# Design review: a nanobody against a bacterial phosphatase

The target was a bacterial phosphatase, possibly a single domain of it.

Target sequence: MIIKRKNVLDADPIPVDKALQLIDLLDEHQIHGLMYVDDAMLYERPTGHVVRTSRWAQTLPPEQRPTFTQVSSLAQAARGVNAVWEVCAYR

Starting nanobody, numbered sequentially: QVQLQESGGGLVQAGGSLRLSCAASGSISDIDAMGWYRQAPGKEREFVAGIDFLDITFYADSVKGRFTISRDNAKNTVYLQMNSLKPEDTAVYYCAVHEVVETDDSGDDYEDRIYWGQGTQVTVSS

This is the structural model for those sequences.
């Protein structure tokens, strides 16, 4: 598991093709994915740790708060973004 | 019952560094986030830095680039590395642990719980 800082200026983005391969792998094994793109955290299923982290994030000052956005498909979303910074598994 | 033990505070010259530690113990089932807040005399407690269970980090604008939060998953311990300290950073620093608990079996109702440490004094002299 890669530990990733939210300071995108200090990180190299993941190539979209690699991000798509990771997403396909998660789908094959029925593992939930969380994808950090541009300035948002994208997820497909509102369950488990995503719910808990999003509630905690709402306690932060607005300007430091990441946006959590549900999408129907991470693969589709990855094609429409400028940069993919991280792809994580969650339960 | 969660218990928090802070350490690492003290007196330091402006421009110096300190590293705070906070170890969580007790009945810890699901920690969603850990973090640091600070309170200067006569002021309200303010957020400094936080780290969630995915190790995603968050910082107040006043400390961004100077402070680094990290944690050791095996020890339930969070650290705050404070560099380039300024007199304005003088405060009591509090460790906090955030837990979100489902309040029914459907997963649709939640309760937020926050646990606070006793605080550690950081004093930055000019």
């Amino acid at each position: 598991m890669i530990i990733k800082r939210k300071n995108v200026l200090d990180a190299d983005p993941i190539p979209v093709d690699k991000a798509l391969q990771l997403i396909d792998l998660l789908d094959e094994h029925q593992i939930h994915g969380l994808m950090y793109v541009d300035d948002a955290m994208l997820y497909e299923r509102p369950t488990g740790h995503v719910v808990r982290t999003s509630r905690w994030a709402q306690t932060l000052p607005p300007e430091q708060r990441p946006t959590f956005t549900q999408v129907s498909s991470l693969a589709q979303a990855a094609r429409g973004v400028n940069a993919v910074w991280e792809v994580c598994a969650y339960r | 019952q969660v218990q928090l033990q802070e350490s690492g505070g003290g007196l330091v010259q402006a421009g110096g560094s300190l590293r705070l530690s906070c170890a969580a113990s007790g009945s810890i089932s699901d920690i969603d986030a850990m973090g640091w807040y600070r309170q200067a005399p006569g002021k309200e407690r303010e957020f400094v830095a936080g780290i969630d269970f995915l190790d995603i980090t968050f910082y107040a604008d006043s400390v961004k680039g100077r402070f680094t939060i990290s944690r050791d998953n095996a020890k339930n311990t969070v650290y705050l590395q404070m560099n380039s300290l300024k007199p304005e950073d003088t405060a009591v620093y509090y460790c906090a642990v955030h837990e979100v608990v489902e309040t029914d079996d459907s997963g649709d109702d939640y309760e937020d719980r926050i646990y606070w440490g006793q605080g550690t004094q950081v004093t930055v002299s000019s």

All structures and binding effects here are model predictions, and experiments might show otherwise.

## The CDR loops

Round 1 changed the binder's aspartate 32 to glutamine in CDR1, leucine 54 to tyrosine in CDR2 and tyrosine 110 to glutamine in CDR3. With these installed, the nanobody was predicted to be an inferior binder. Neither it nor the starting design could be placed reliably on the target, so contacts offered no explanation.

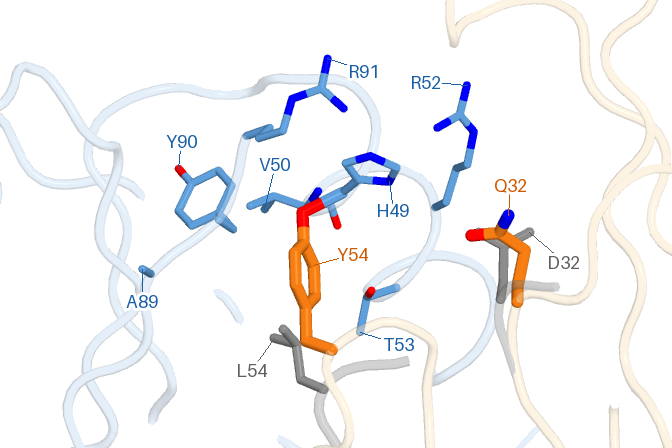
Leucine 54 to tyrosine and aspartate 32 to glutamine near target His49, Arg52 and Tyr90, with old side chains gray, new ones orange and target residues blue. The close-ups each come from a single predicted structure, whose polar contacts are dashed; only those that persist from model to model count as bonds in the text.

In round 2, mutating aspartate 52 to tyrosine in CDR2 was harmful to predicted binding. The binding mode remained unresolved, and the starting design stayed the current lead.

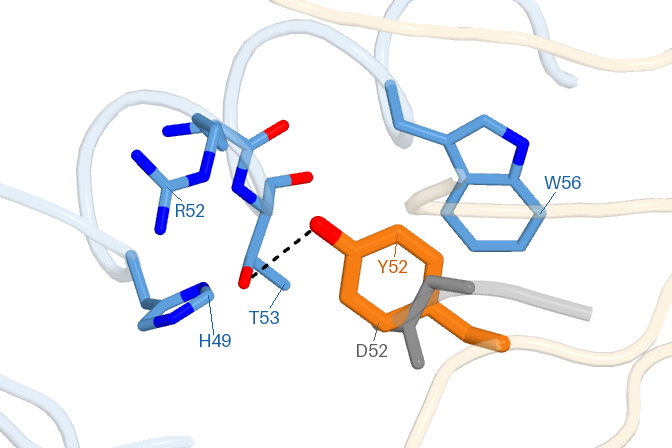
Aspartate 52 to tyrosine, with target His49, Arg52, Thr53 and Trp56.

In round 3, alanine 33 to serine in CDR1 left the nanobody a weaker binder in the model. The mutation added a hydroxyl, but without a dependable structure its cost could not be traced.

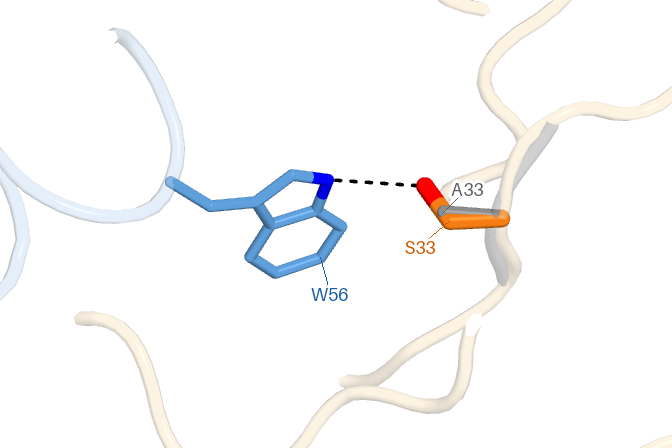
Alanine 33 to serine beside target Trp56, with the old binder laid onto the new pose.

Round 4 combined leucine 54 to aspartate and isoleucine 56 to phenylalanine in CDR2 with histidine 98 to phenylalanine in CDR3. Due to these mutations, the predicted interaction was reinforced, and the variant became the current lead.

A well-defined complex now emerged. Binder Asp54 lay against target Cys88 and Tyr90, hydrogen bonding to the latter. Binder Phe56 rested on target Tyr36, Met41, Glu86 and Cys88, all in strands, while binder Phe98 met the target's helical Arg55, Trp56 and Thr59. The aromatic rings plausibly buried surface on both patches, although no mutation could be credited separately.

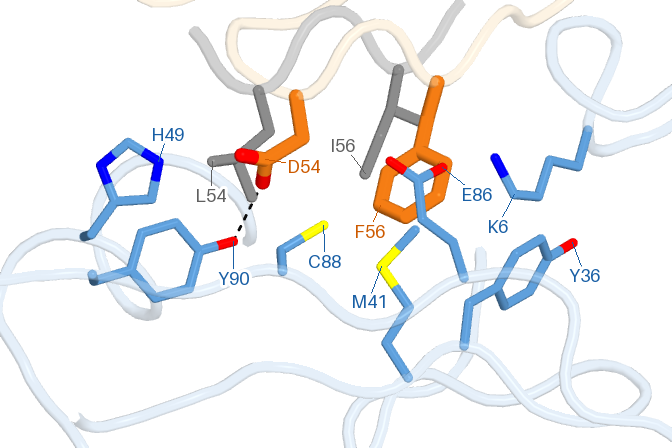
Leucine 54 to aspartate and isoleucine 56 to phenylalanine, with target Tyr36, Met41, Cys88 and Tyr90.

## Around target Trp56 and Tyr36

In round 5, introducing alanine 33 to glutamate into the binder decreased its predicted affinity. Ala33 had sat against target Trp56, and the variant lost its defined placement. A longer, charged side chain was probably a poor neighbor for the indole ring.

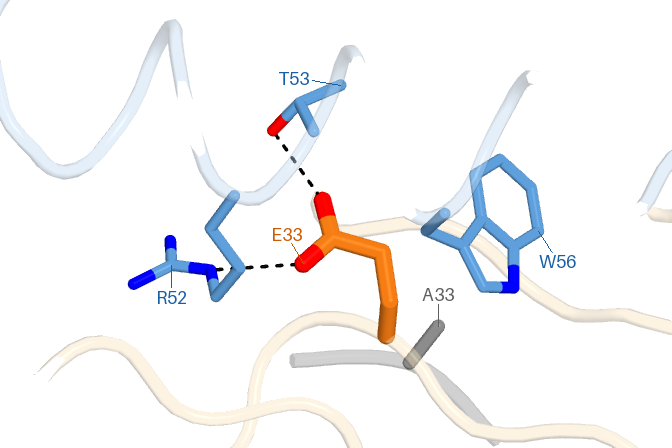
Alanine 33 to glutamate, with target Arg52, Thr53 and Trp56.

In round 6, aspartate 52 to asparagine appeared highly favorable to predicted binding, and it was carried forward. Both residues touched target Trp56, but Asn52 also hydrogen bonded to target Tyr36. A neutral amide of similar size likely cost less to bury among aromatic rings, and it could donate a hydrogen bond as well as accept one.

Nearby, binder Asp54 gained packing and a hydrogen bond with target Tyr36, and binder Phe53 moved from target His49 to Tyr90. A close approach of like charges between binder Asp61 and target Glu63 also disappeared.

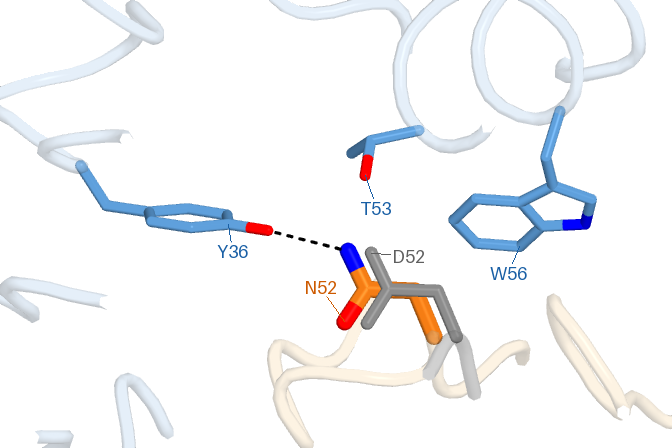
Aspartate 52 to asparagine, with target Tyr36, Thr53 and Trp56.

Round 7 changed alanine 33 to proline, aspartate 55 to threonine and phenylalanine 56 to asparagine. With these in place, the nanobody was predicted to be a far inferior binder. In the current lead, Ala33 touched target Trp56, Asp55 formed a salt bridge with target Lys4, and Phe56 covered target Asn7, Tyr36, Met41 and Trp85. The variant had no reliable placement. Lost charge pairing, lost aromatic surface or proline's constraint on the backbone could each have contributed.

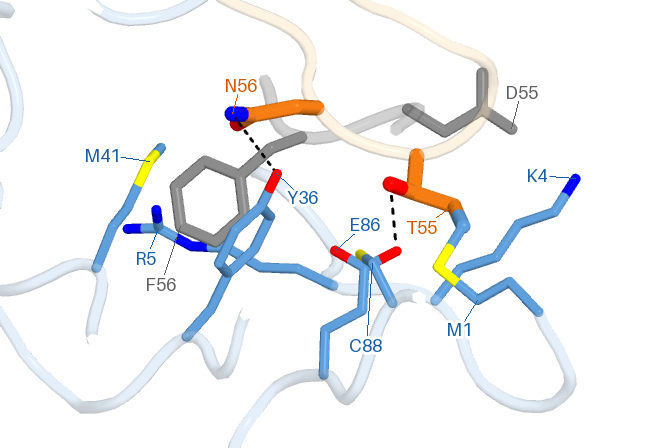
Phenylalanine 56 to asparagine and aspartate 55 to threonine, with target Lys4, Tyr36 and Met41.

In round 8, alanine 33 to leucine was detrimental to modelled binding. Leu33 still reached target Trp56, but the nanobody shifted. Its framework residues Tyr37 and Phe47 picked up contacts with that tryptophan, while its Asn52 left the ring and hydrogen bonded to target Thr53. Binder Phe47 and Phe53 lost their contacts with target Pro61 and Tyr90, respectively. Even nonpolar bulk at position 33 seemed to disturb the surrounding fit.

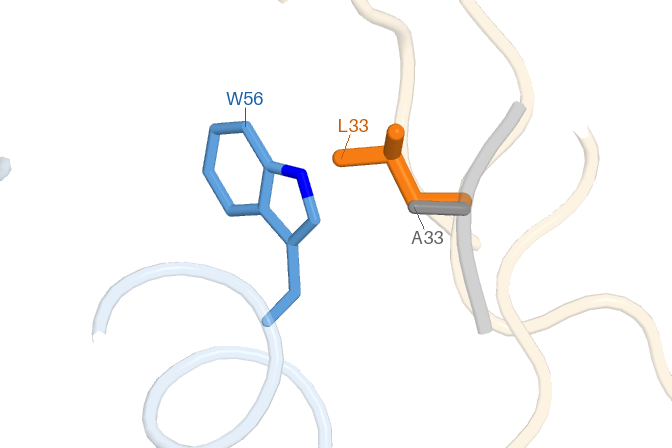
Alanine 33 to leucine beside target Trp56.

## The target's strands and the helix at Arg52

Round 9 brought together aspartate 32 to isoleucine, isoleucine 51 to phenylalanine and phenylalanine 56 to serine. They left the nanobody a much weaker binder by prediction, with no settled position on the target. Binder Asp32 had formed a salt bridge with target Arg52, which isoleucine could not replace, and serine could hardly cover the surface under Phe56. Ile51 in CDR2 had only grazed target Trp56. The separate costs remained unknown.

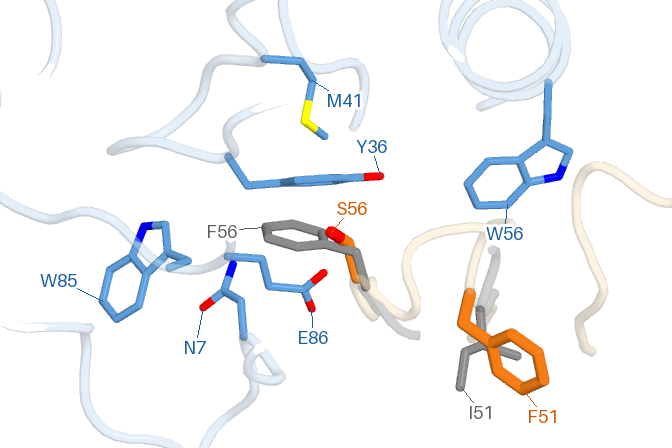
Phenylalanine 56 to serine and isoleucine 51 to phenylalanine, laid onto the earlier design's pose, with target Tyr36, Met41, Trp56 and Trp85.

In round 10, introducing aspartate 54 to asparagine sharply decreased the computed affinity. Binder Asp54 had hydrogen bonded to target Tyr36, His49 and Tyr90, and with the amide the complex became uncertain. Those target side chains can all donate hydrogen bonds, so they probably preferred a carboxylate, the stronger acceptor. The substitution that had helped at position 52 thus did the opposite only two residues away.

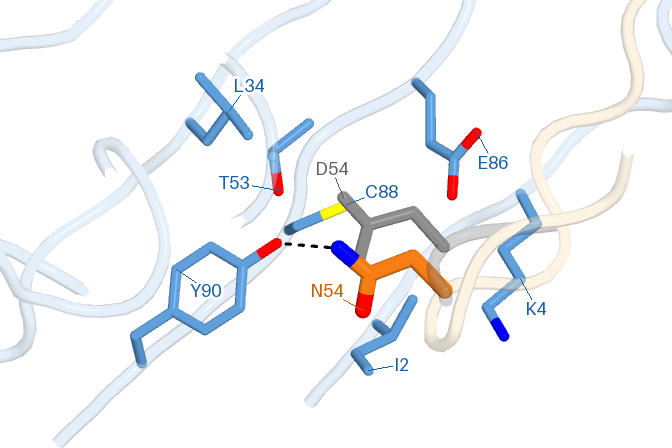
Aspartate 54 to asparagine, with target Lys4, Glu86, Cys88 and Tyr90.

Round 11 changed aspartate 32 to glutamate, asparagine 52 to leucine and valine 100 to glutamate. Due to this set, the predicted interaction was severely undermined, and no trustworthy complex remained. Leucine could not reproduce the side-chain hydrogen bonding of Asn52, whose partner had been target Tyr36. Val100 in CDR3 had lain against target Arg52 and Arg55, with a backbone hydrogen bond to Arg52. Glutamates might have seemed natural partners for those arginines, but any benefit was outweighed in this combination.

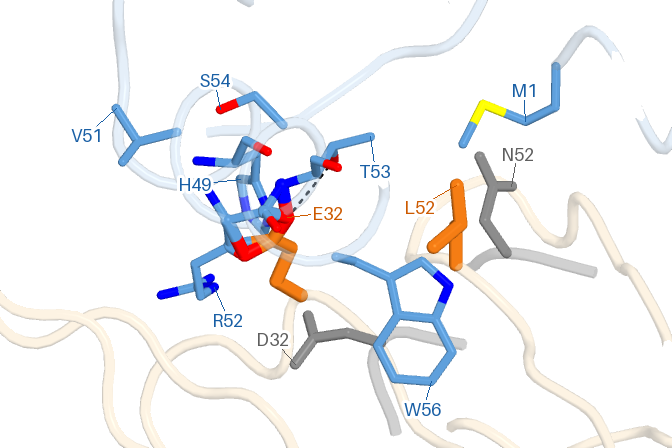
Asparagine 52 to leucine and aspartate 32 to glutamate, with target His49, Arg52 and Trp56.

In round 12, threonine 57 to isoleucine in CDR2 seemed unfavorable to binding in the model. Thr57 had hydrogen bonded to the backbone of target Asn7, whereas isoleucine, lacking a hydroxyl, found no lasting contact. Binder Phe53 traded target Tyr90 for His49 and Arg52, and binder Phe56 reached target Thr53. Meanwhile, binder Asn52 and Asp54 lost their hydrogen bonds to target Tyr36, suggesting that the threonine had helped align the loop.

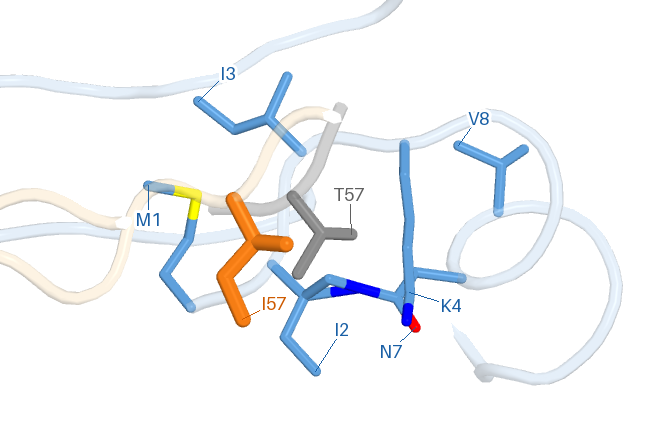
Threonine 57 to isoleucine, with target Lys4, Asn7 and Val8.

Round 13 changed asparagine 52 to tyrosine. With tyrosine installed, the nanobody was expected to be a far poorer binder. Asn52 had linked target Tyr36 and Trp56, and the variant could not be positioned with confidence. The large ring probably did not fit there, consistent with round 2.

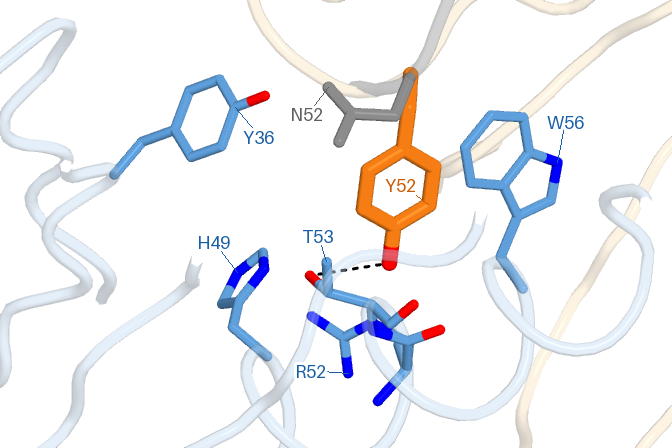
Asparagine 52 to tyrosine, with target Tyr36, His49 and Trp56.

## The helical face from target Val51 to Gln64

In round 14, isoleucine 114 to phenylalanine in CDR3 was beneficial for predicted binding, and it joined the current lead. Ile114 had made no consistent contact, whereas Phe114 reached target Thr59, which binder Phe98 also touched. The longer ring plausibly extended the buried surface along the helix. Elsewhere, binder Asp54 gained a backbone hydrogen bond to target Lys4, binder Asp61 hydrogen bonded to target Gln64, and binder Arg71 no longer sat near the like charge of Lys4.

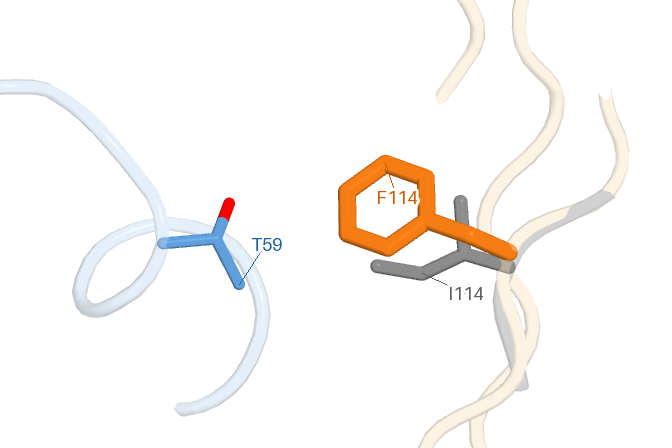
Isoleucine 114 to phenylalanine beside target Thr59.

In round 15, tyrosine 110 to arginine in CDR3 left the nanobody a weaker predicted binder. Tyr110 had spanned target Val51 and Arg55, but arginine kept only the Val51 contact. Replacing a flat ring with a positive charge likely made the position a poor match for Arg55.

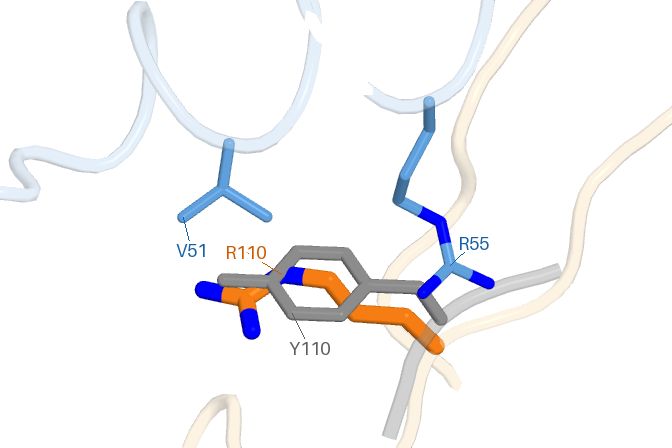
Tyrosine 110 to arginine, with target Val51 and Arg55.

Round 16 changed tyrosine 59 to leucine in CDR2. Due to this mutation, the modelled interaction was undermined. Tyr59 had only brushed target Gln64, and leucine made similarly faint contact with target Asn7 and Gln64, so the contacts did not explain the loss.

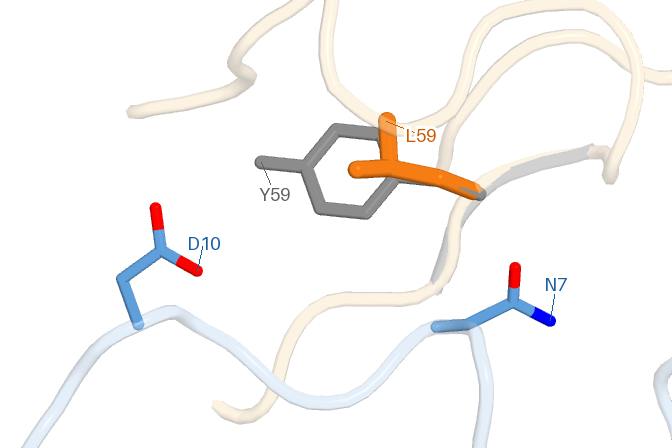
Tyrosine 59 to leucine, with target Asn7 and Asp10.

## The whole interface

The best design came from round 14 and was predicted to bind far better than the start. It carried aspartate 52 to asparagine, leucine 54 to aspartate, isoleucine 56 to phenylalanine, histidine 98 to phenylalanine and isoleucine 114 to phenylalanine.

Final sequence: QVQLQESGGGLVQAGGSLRLSCAASGSISDIDAMGWYRQAPGKEREFVAGINFDDFTFYADSVKGRFTISRDNAKNTVYLQMNSLKPEDTAVYYCAVFEVVETDDSGDDYEDRFYWGQGTQVTVSS

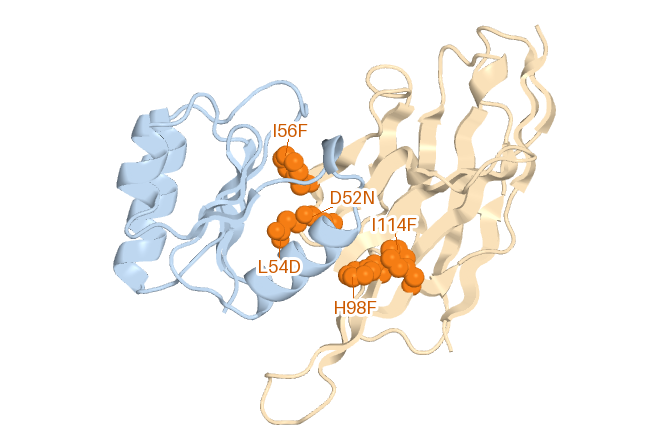
The final complex, with the target pale blue, the binder pale orange and side chains that differ from the start as orange spheres.

In CDR2, the predictions favored a precise polar arrangement: a compact neutral amide at binder position 52, against target Tyr36 and Trp56, and a carboxylate at 54, facing target Tyr36, His49 and Tyr90. They also favored keeping the binder's Thr57 and Tyr59, and a small alanine at 33 beside target Trp56.

Around this center, the models preferred aromatic side chains, with binder Phe56 on the target's strands and Phe98, Tyr110 and Phe114 along its helix. Binder Asp32, Asp55 and Asp112 paired with target Arg52, Lys4 and Arg55, respectively, and binder Val100 lay against the arginines. The evidence for positions 32, 55, 56, 98 and 100 came only from combined mutations, and 112 was never varied.

The predictions argued against added size or polarity at binder position 33, a negative charge or large ring at 52, a neutral amide at 54, loss of the hydroxyl at 57 and a positive charge at 110.